# Nanobody substitutions against an SCP2 domain protein

The target is the SCP2 sterol-binding domain-containing protein from Aquidulcibacter sp.

Target sequence: MAYRRNTIASVPFASLEWGKALMERLNLNTAYARLAATWQGAVLFQDTETCRFLWLDIYEGKCRDVAAWTSTGDPATRDAPFVFRARTAVWRRLCEGTLHPTTALATRQLKVTGNMLQVMRYAQATVAMVKSAQEVSTSWT

Starting nanobody, numbered sequentially along the chain: QVQLVESGGGLVQAGGSLRLSCAASGSTRPIFLYGWYRQAPGKQRELVAAILTEGRTDYADSVKGRFTLSRDNAKNTVYLQMNSLKPEDTAVYYCNVIAPYQYWGQGTQVTVSS

Predicted complex (target, then binder):
């Protein structure tokens, strides 16, 4: 069985409910825990079309907290060491598994801000995080 | 399948310079990142320099100001210029590429004598 989606509990992409669902999946993802074991620092996701921001507090293979907002951003999340930005269609393809995250980065469909050594070191952790995101039942509006 | 060939290693006296190269071949997918790791005997592998395909670079503090990473877009090749070499830089240097999976070269030995 390759995968399934829960159509009853769909939540809007990058909403707080979506972020909490991702946190739950991520904290059960043992590959992610291993690949991100030494990571400390927040990650910020931005949908550049809807102006939604999703902030994840990542610490040593665990997501400890989430926040979500639209373009009137909280200053506390401005200091995230990593920011990933993309248009809605790109986020959708990443979550649906039709676009590999490192391909998206290489073609600049997904843009990253942060230290390149850390991006390199944790590239496979990013792939594992996207796999967890693919397990969230997502609505796209 | 991506193949990576490192070259340019060797023996050099402290204060000298070497230029490593890493040529990527066989890739049908875009390359996201090139990186150079190094590993001294008995030590963990350490990431020292990385370059995005569009040219942004970052360096470990231990090599910053001494090492410069650059790329040749036409040849799928990156170069690590290593200046002011120290005995502590002695290691096997490995090229690592993300495209979209992780690929490693065979390594090239750099030995810096005091």
């Amino acid at each position: 069985m390759a995968y399934r989606r829960n159509t009853i509990a769909s939540v809007p992409f990058a909403s707080l409910e979506w972020g909490k669902a991702l946190m739950e999946r991520l904290n059960l993802n043992t590959a992610y825990a291993r690949l991100a074991a030494t990571w400390q620092g927040a990650v910020l996701f931005q949908d550049t079309e809807t102006c939604r921001f999703l902030w994840l507090d990542i610490y040593e293979g665990k997501c400890r907290d989430v926040a979500a907002w639209t373009s009137t951003g909280d200053p506390a999340t401005r200091d995230a060491p990593f920011v990933f930005r993309a248009r809605t269609a790109v986020w959708r393809r990443l979550c649906e598994g039709t676009l590999h995250p490192t391909t998206a980065l290489a073609t600049r469909q997904l843009k990253v801000t942060g230290n390149m050594l850390q991006v390199m070191r944790y590239a496979q952790a990013t792939v594992a995080m996207v796999k967890s995101a693919q397990e969230v039942s997502t609505s796209w509006t | 399948q991506v193949q990576l060939v490192e070259s340019g290693g060797g023996l050099v006296q402290a204060g000298g310079s070497l230029r490593l190269s890493c040529a990527a071949s066989g890739s049908t997918r875009p390359i996201f990142l090139y990186g150079w790791y190094r590993q001294a005997p008995g030590k963990q592998r350490e990431l020292v320099a990385a370059i995005l395909t569009e040219g942004r670079t970052d360096y470990a503090d231990s090599v910053k100001g001494r090492f410069t990473l650059s790329r040749d877009n036409a040849k799928n090749t990156v170069y690590l210029q290593m200046n002011s070499l120290k005995p502590e830089d002695t290691a096997v240097y490995y090229c690592n590429v993300i495209a979209p999976y992780q690929y490693w070269g065979q390594g090239t030995q750099v030995t810096v004598s005091s």

All structures and binding outcomes here are computational estimates, and none was measured.

## 1. L52->F

The binder's L52, in CDR2, lay against the target's M116. The prediction for L52->F: probably a worse binder than the starting design. The ring kept M116 and reached V112, but binder P30 lost target T107, so the extra bulk may have shifted the fit.

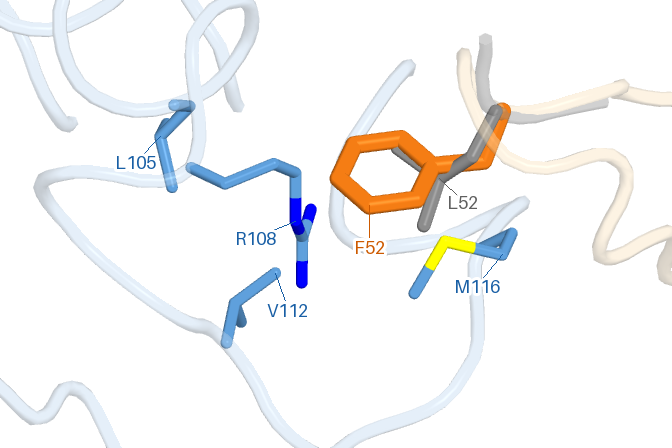
L52->F near target L105, R108, V112 and M116, with the old side chain gray, the new one orange and the target blue. These views use one predicted model apiece and draw its polar contacts as dashes; the discussion ignores those that don't recur across predictions.

## 2. L33->I + G35->I + Y59->F

Binder L33, in CDR1, rested on target V119 and M120, while G35 only grazed M120 and Y59 grazed L117. Swapping in all three gave a far weaker predicted binder, with no reliable docking arrangement. Crowding at position 35 was plausible, but the substitutions were not separated here.

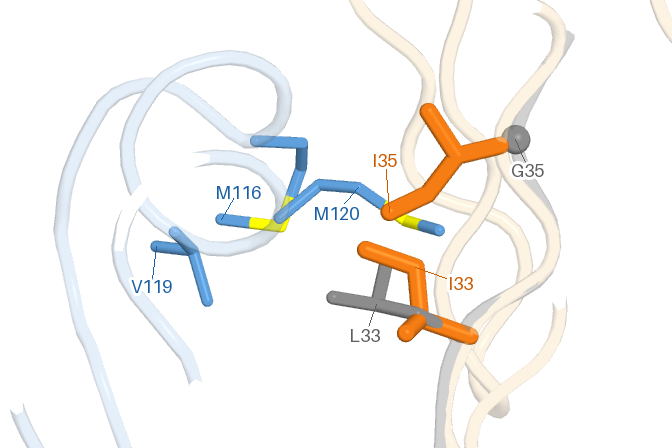
L33->I and G35->I overlaid on the earlier pose, near target M116, V119 and M120.

## 3. P100->L

In CDR3, binder P100 touched target H100 and hydrogen-bonded through its backbone to T102. With P100->L, the modelled association improved, and this became the working design. Leucine kept the H100 contact, while the bond to T102 passed to binder A99. Removing proline's constraint may have let the loop settle more comfortably.

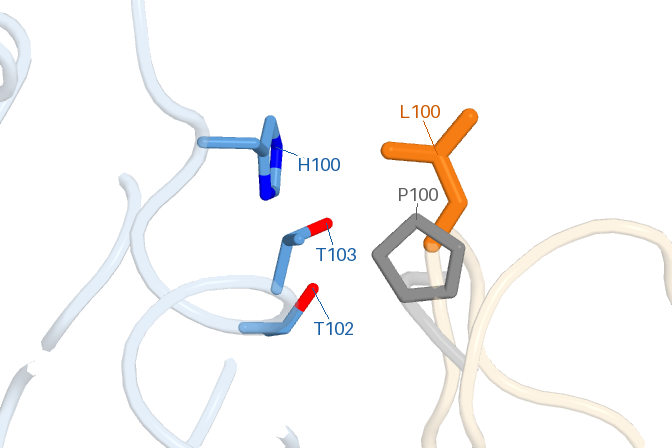
P100->L beside target H100, T102 and T103.

## 4. T53->W

Binder T53, in CDR2, just brushed target A106. The computed verdict on T53->W: probably a worse binder. Tryptophan reached target R108, but binder R56 lost a hydrogen bond to the target's G114 backbone. Accommodating the indole may have pulled CDR2 out of place.

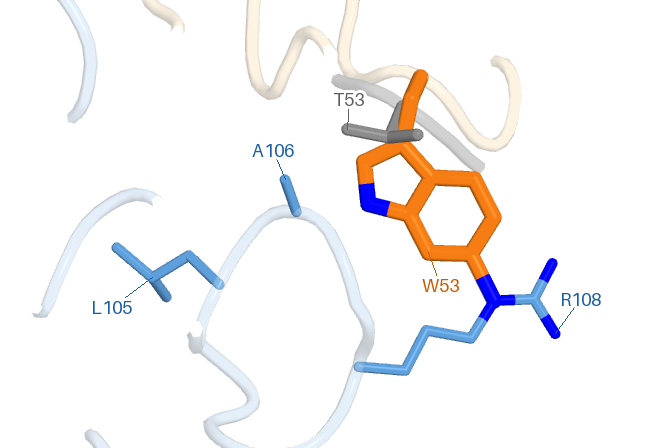
T53->W near target L105, A106 and R108.

## 5. T53->S

The same threonine, at the edge of target A106, lost its methyl group. Swapping in serine left predicted binding about level with the working design, which kept T53. Serine brushed A106 just as lightly, suggesting the methyl contributed little.

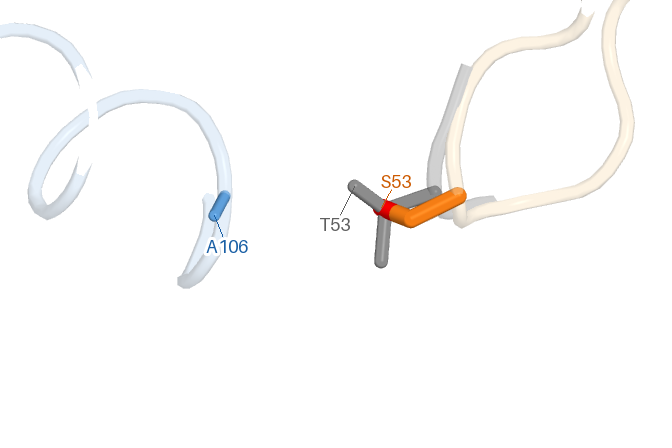
T53->S next to target A106.

## 6. Q102->D

Binder Q102, in CDR3, had only a glancing contact with target Q124. With Q102->D, the computed association seemed to hold, and glutamine was retained. Aspartate stayed peripheral, which probably made its charge easy to tolerate. Binder P30 also picked up target T103, without evident benefit.

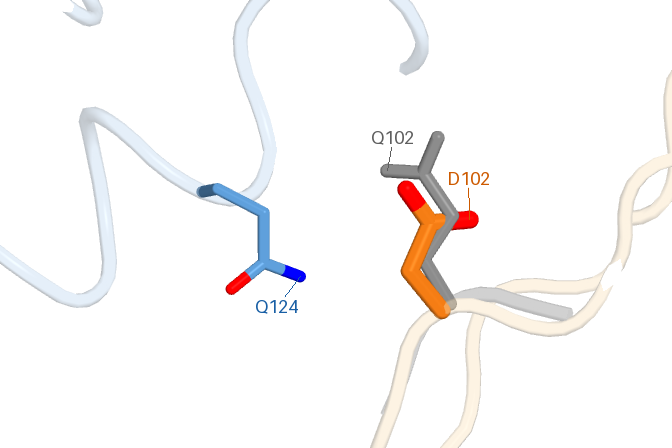
Q102->D next to target Q124.

## 7. L33->W + A50->T + D58->K

Binder L33 contacted target V119 and M120, and A50 in CDR2 sat against M116, L117 and M120. Binder D58 touched N115 and M116 and hydrogen-bonded to the M116 backbone. The prediction for this trio: probably a much worse binder. No credible complex emerged. Either the added bulk or the charge reversal could have been responsible.

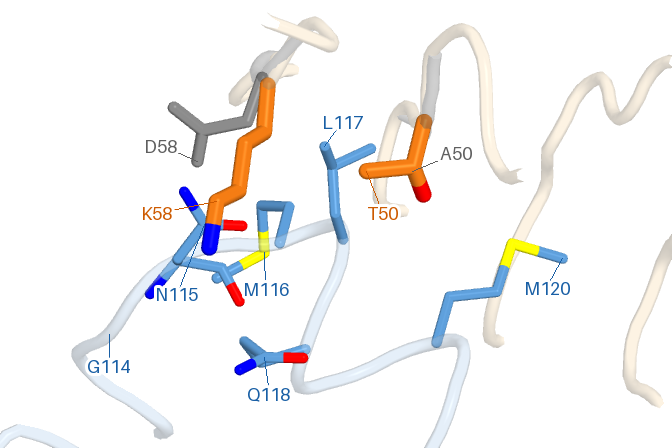
D58->K and A50->T overlaid on the earlier pose, near target G114, N115, M116, L117, Q118 and M120.

## 8. G35->Y

Binder G35 made minimal contact with target M120. Swapping in tyrosine produced a far weaker binder in the prediction, and the model could not place it with confidence. Glycine probably left room for the target's helix, which would also fit the result of mutant 2.

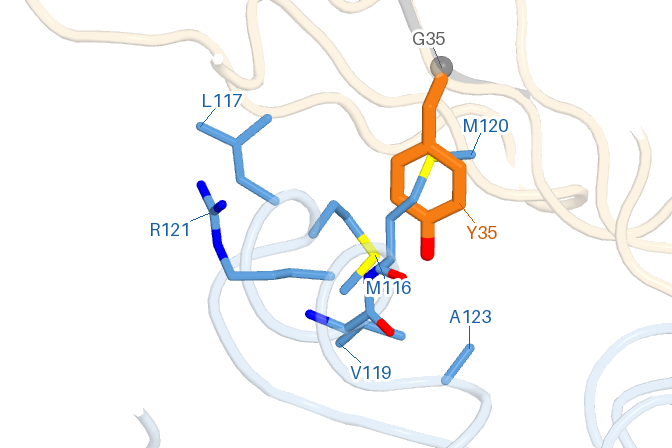
G35->Y overlaid on the earlier pose, near target M116, L117, V119, M120, R121 and A123.

## 9. L33->I

Binder L33 lay on target V119 and M120. With L33->I alone, the predicted association improved, and the working design now carried I33 and L100. Isoleucine kept M120 but lost V119 in this model, so the contacts did not explain the gain. The result did point toward G35->I or Y59->F as the trouble in mutant 2.

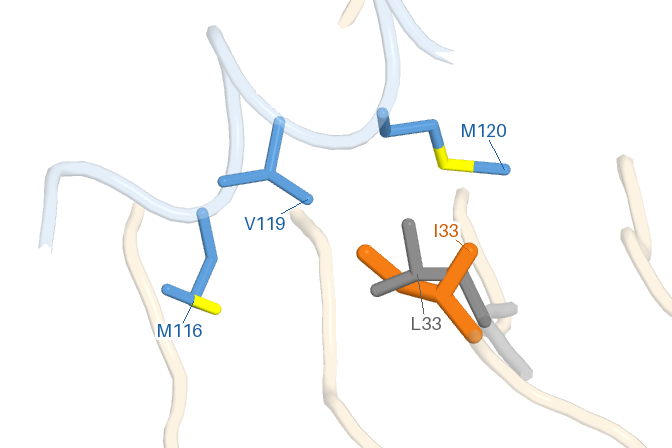
L33->I beside target M116, V119 and M120.

## 10. L100->E

Binder L100 leaned on target H100. The computed call on L100->E: probably a neutral change, so leucine stayed. Glutamate also leaned on H100, and binder P30 gained target T103. Apparently this spot did not require a hydrophobic side chain.

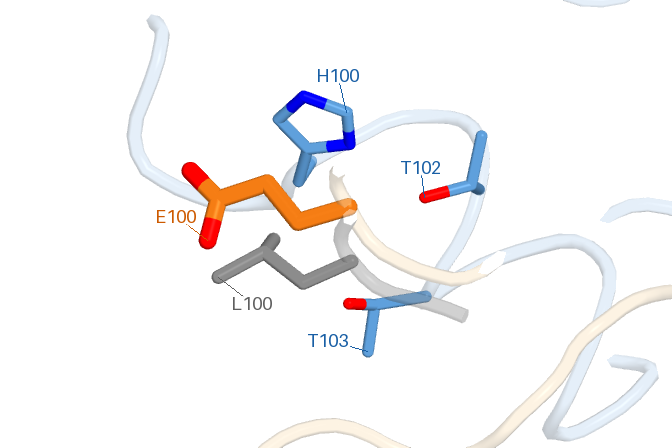
L100->E beside target H100, T102 and T103.

## 11. T53->W + Y59->M + I98->V

Binder T53 and Y59 skimmed target A106 and L117, respectively, while I98 in CDR3 nestled against T102, M120 and A123. Swapping in these three gave a weaker predicted binder. All three kept their partners, and binder Q102 settled against target Q124. T53->W had already hurt alone, so the shorter valine could not be singled out.

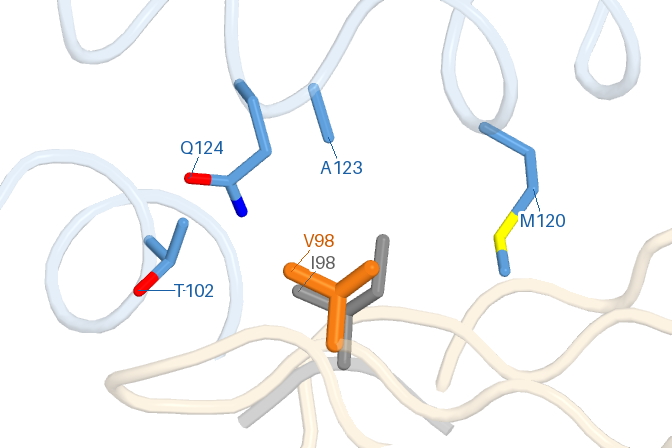
I98->V near target T102, M120, A123 and Q124.

## 12. A50->I

Binder A50 met target M116, L117 and M120. With A50->I, the modelled association deteriorated sharply. Isoleucine touched the same residues, but binder P30 lost target A106 and binder D58 lost N115. Although the patch is hydrophobic, the larger side chain probably wedged the partners apart.

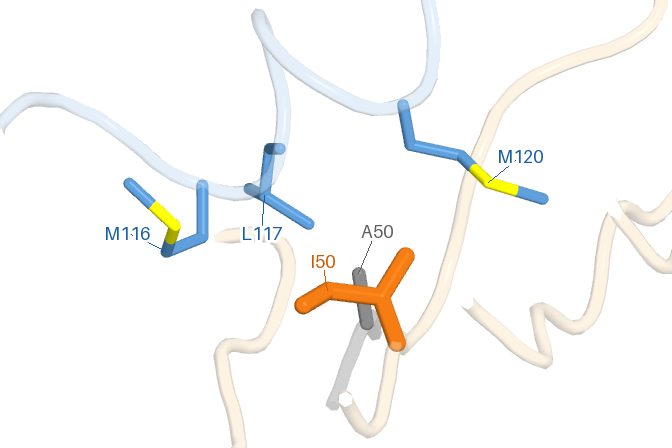
A50->I against target M116, L117 and M120.

## 13. P30->M + F32->I + Y59->T

In CDR1, binder P30 touched target A106, and F32 covered L105, A106 and V119. Binder Y59 grazed L117. The prediction for this set: probably a much worse binder. M30 contacted T103 instead, I32 lost V119, T59 stayed marginal and binder I33 gained M116. CDR1 may have been rearranged, though no individual cause was isolated.

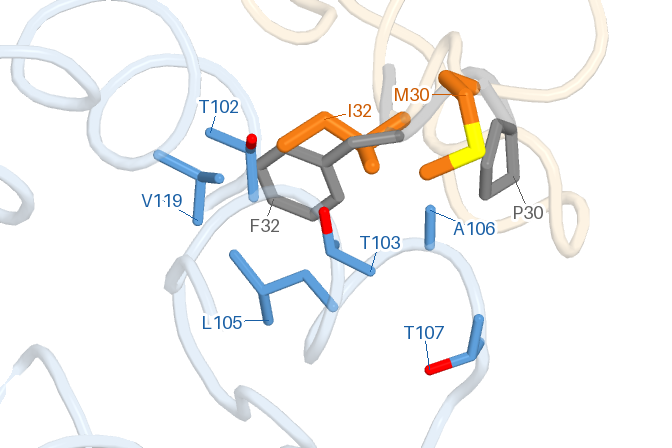
F32->I and P30->M near target T102, T103, L105, A106, T107 and V119.

## 14. I31->Q + A50->G + Y59->H

Binder I31 and Y59 were only loosely near target A106 and L117, respectively, whereas A50 fitted against M116, L117 and M120. Swapping in this combination left a far weaker predicted binder with no dependable pose. Losing alanine's methyl could have left a cavity, but the other substitutions may also have mattered.

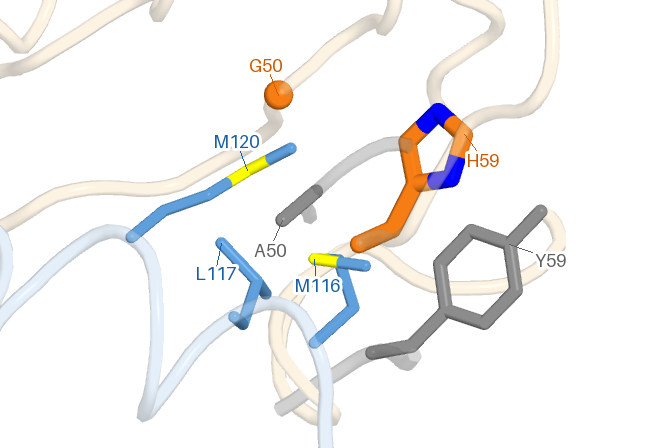
A50->G and Y59->H overlaid on the earlier pose, near target M116, L117 and M120.

## 15. Y34->W

Binder Y34, in CDR1, scarcely reached target M120. With Y34->W, the predicted association seemed to hold, and tyrosine was kept. Tryptophan engaged M120 no further, so its extra bulk probably lay away from the interface.

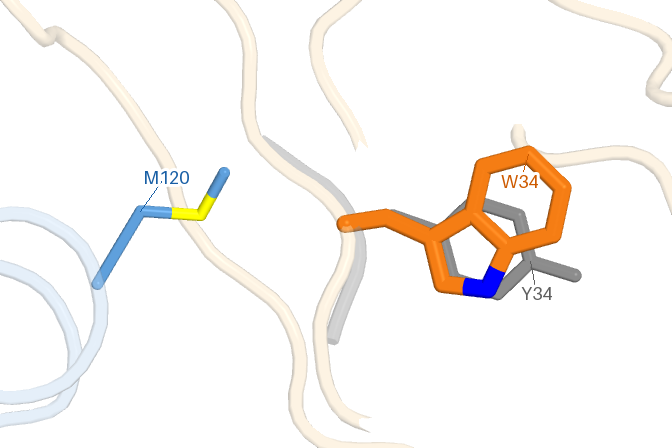
Y34->W near target M120.

## 16. T57->A + L100->E + Y101->G

Binder T57 grazed target M116, L100 rested on H100, and Y101 had no consistent target partner. The prediction for these together: probably a better binder. All three entered the working design.

E100 kept H100, contacted and hydrogen-bonded to T103, and took over the backbone bond to T102 from binder A99. Binder P30 gained T103, while A57 and G101 only brushed M116 and Q124, respectively. Since L100->E alone had been neutral, the neighboring glycine may have freed glutamate to reach T103, although T57->A could also have contributed.

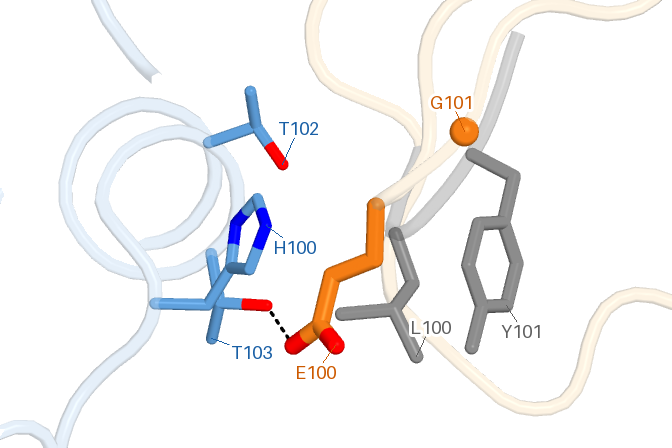
L100->E and Y101->G near target H100, T102 and T103.

## 17. D58->V

Binder D58 lay against target N115 and M116, hydrogen-bonding to the M116 backbone. Swapping in valine made a much weaker predicted binder. Valine touched M116 and L117, but its side chain cannot hydrogen-bond, which probably removed an anchor.

Other contacts shifted too. Binder P30 moved from target A106 to T107, and T53 gained contact and a hydrogen bond with A106. Binder I33 lost the V119 contact it had in the working design, and L47 lost R121.

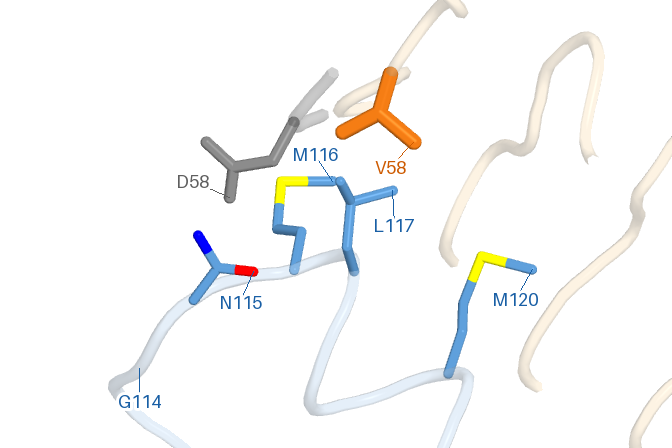
D58->V near target G114, N115, M116, L117 and M120.

## 18. F32->S + Y34->W + A57->D

Binder F32 covered target L105, A106 and V119, while Y34 and A57 skimmed M120 and M116, respectively. With these substitutions, the computed association seemed to hold, and the working design stood. S32 traded V119 for T102, and W34 and D57 stayed marginal. Binder L52 gained target L105, perhaps compensating for the missing ring, while E100 packed less closely against T103.

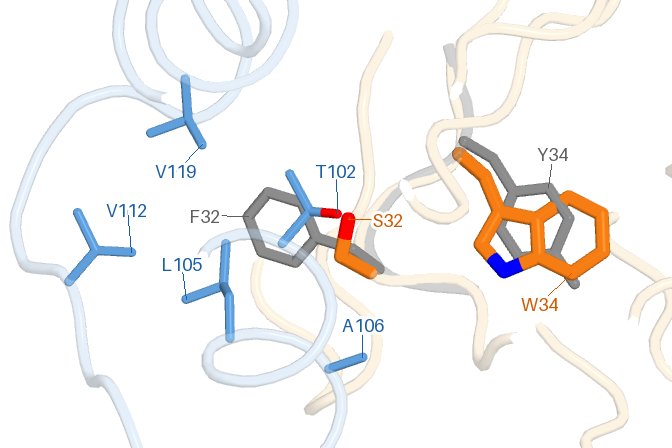
F32->S and Y34->W near target T102, L105, A106, V112 and V119.

## What the predictions favor

The best design was mutant 16, carrying L33->I + T57->A + P100->E + Y101->G relative to the start. It had a confidently modelled interface and was predicted to bind far better than the original.

Final sequence: QVQLVESGGGLVQAGGSLRLSCAASGSTRPIFIYGWYRQAPGKQRELVAAILTEGRADYADSVKGRFTLSRDNAKNTVYLQMNSLKPEDTAVYYCNVIAEGQYWGQGTQVTVSS

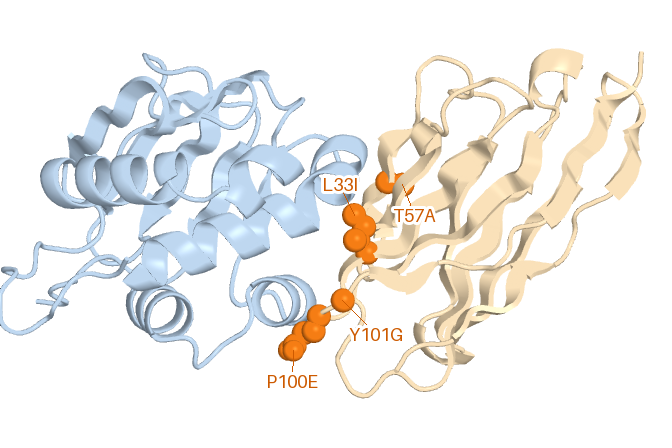
The final complex, with the target pale blue, the binder pale orange and side chains that differ from the start shown as orange spheres.

The predictions favored a close, mostly hydrophobic fit around the target's M116, L117, V119 and M120. Binder I33, L47, A50, L52, R56, N96 and I98 covered this helix, although L47, R56 and N96 were never varied. Isoleucine was preferred over leucine at 33, and small residues suited 35 and 50. Binder P30 and F32 covered the neighboring helix around target A106, but the ring at 32 was dispensable in one combination.

Polar anchors flanked this patch. Binder position 58 favored aspartate, bonded to the target's M116 backbone. Position 100 did better without proline, and best as glutamate bonded to target T102 and T103, in the company of G101 and A57.

The models argued against bulk at binder positions 35, 50, 52 and 53, and against a hydrophobic replacement for D58. Every mutant altering Y59 also fared worse, but always with other substitutions, so its role remained open. Positions 34 and 102 tolerated the changes tried without any predicted gain.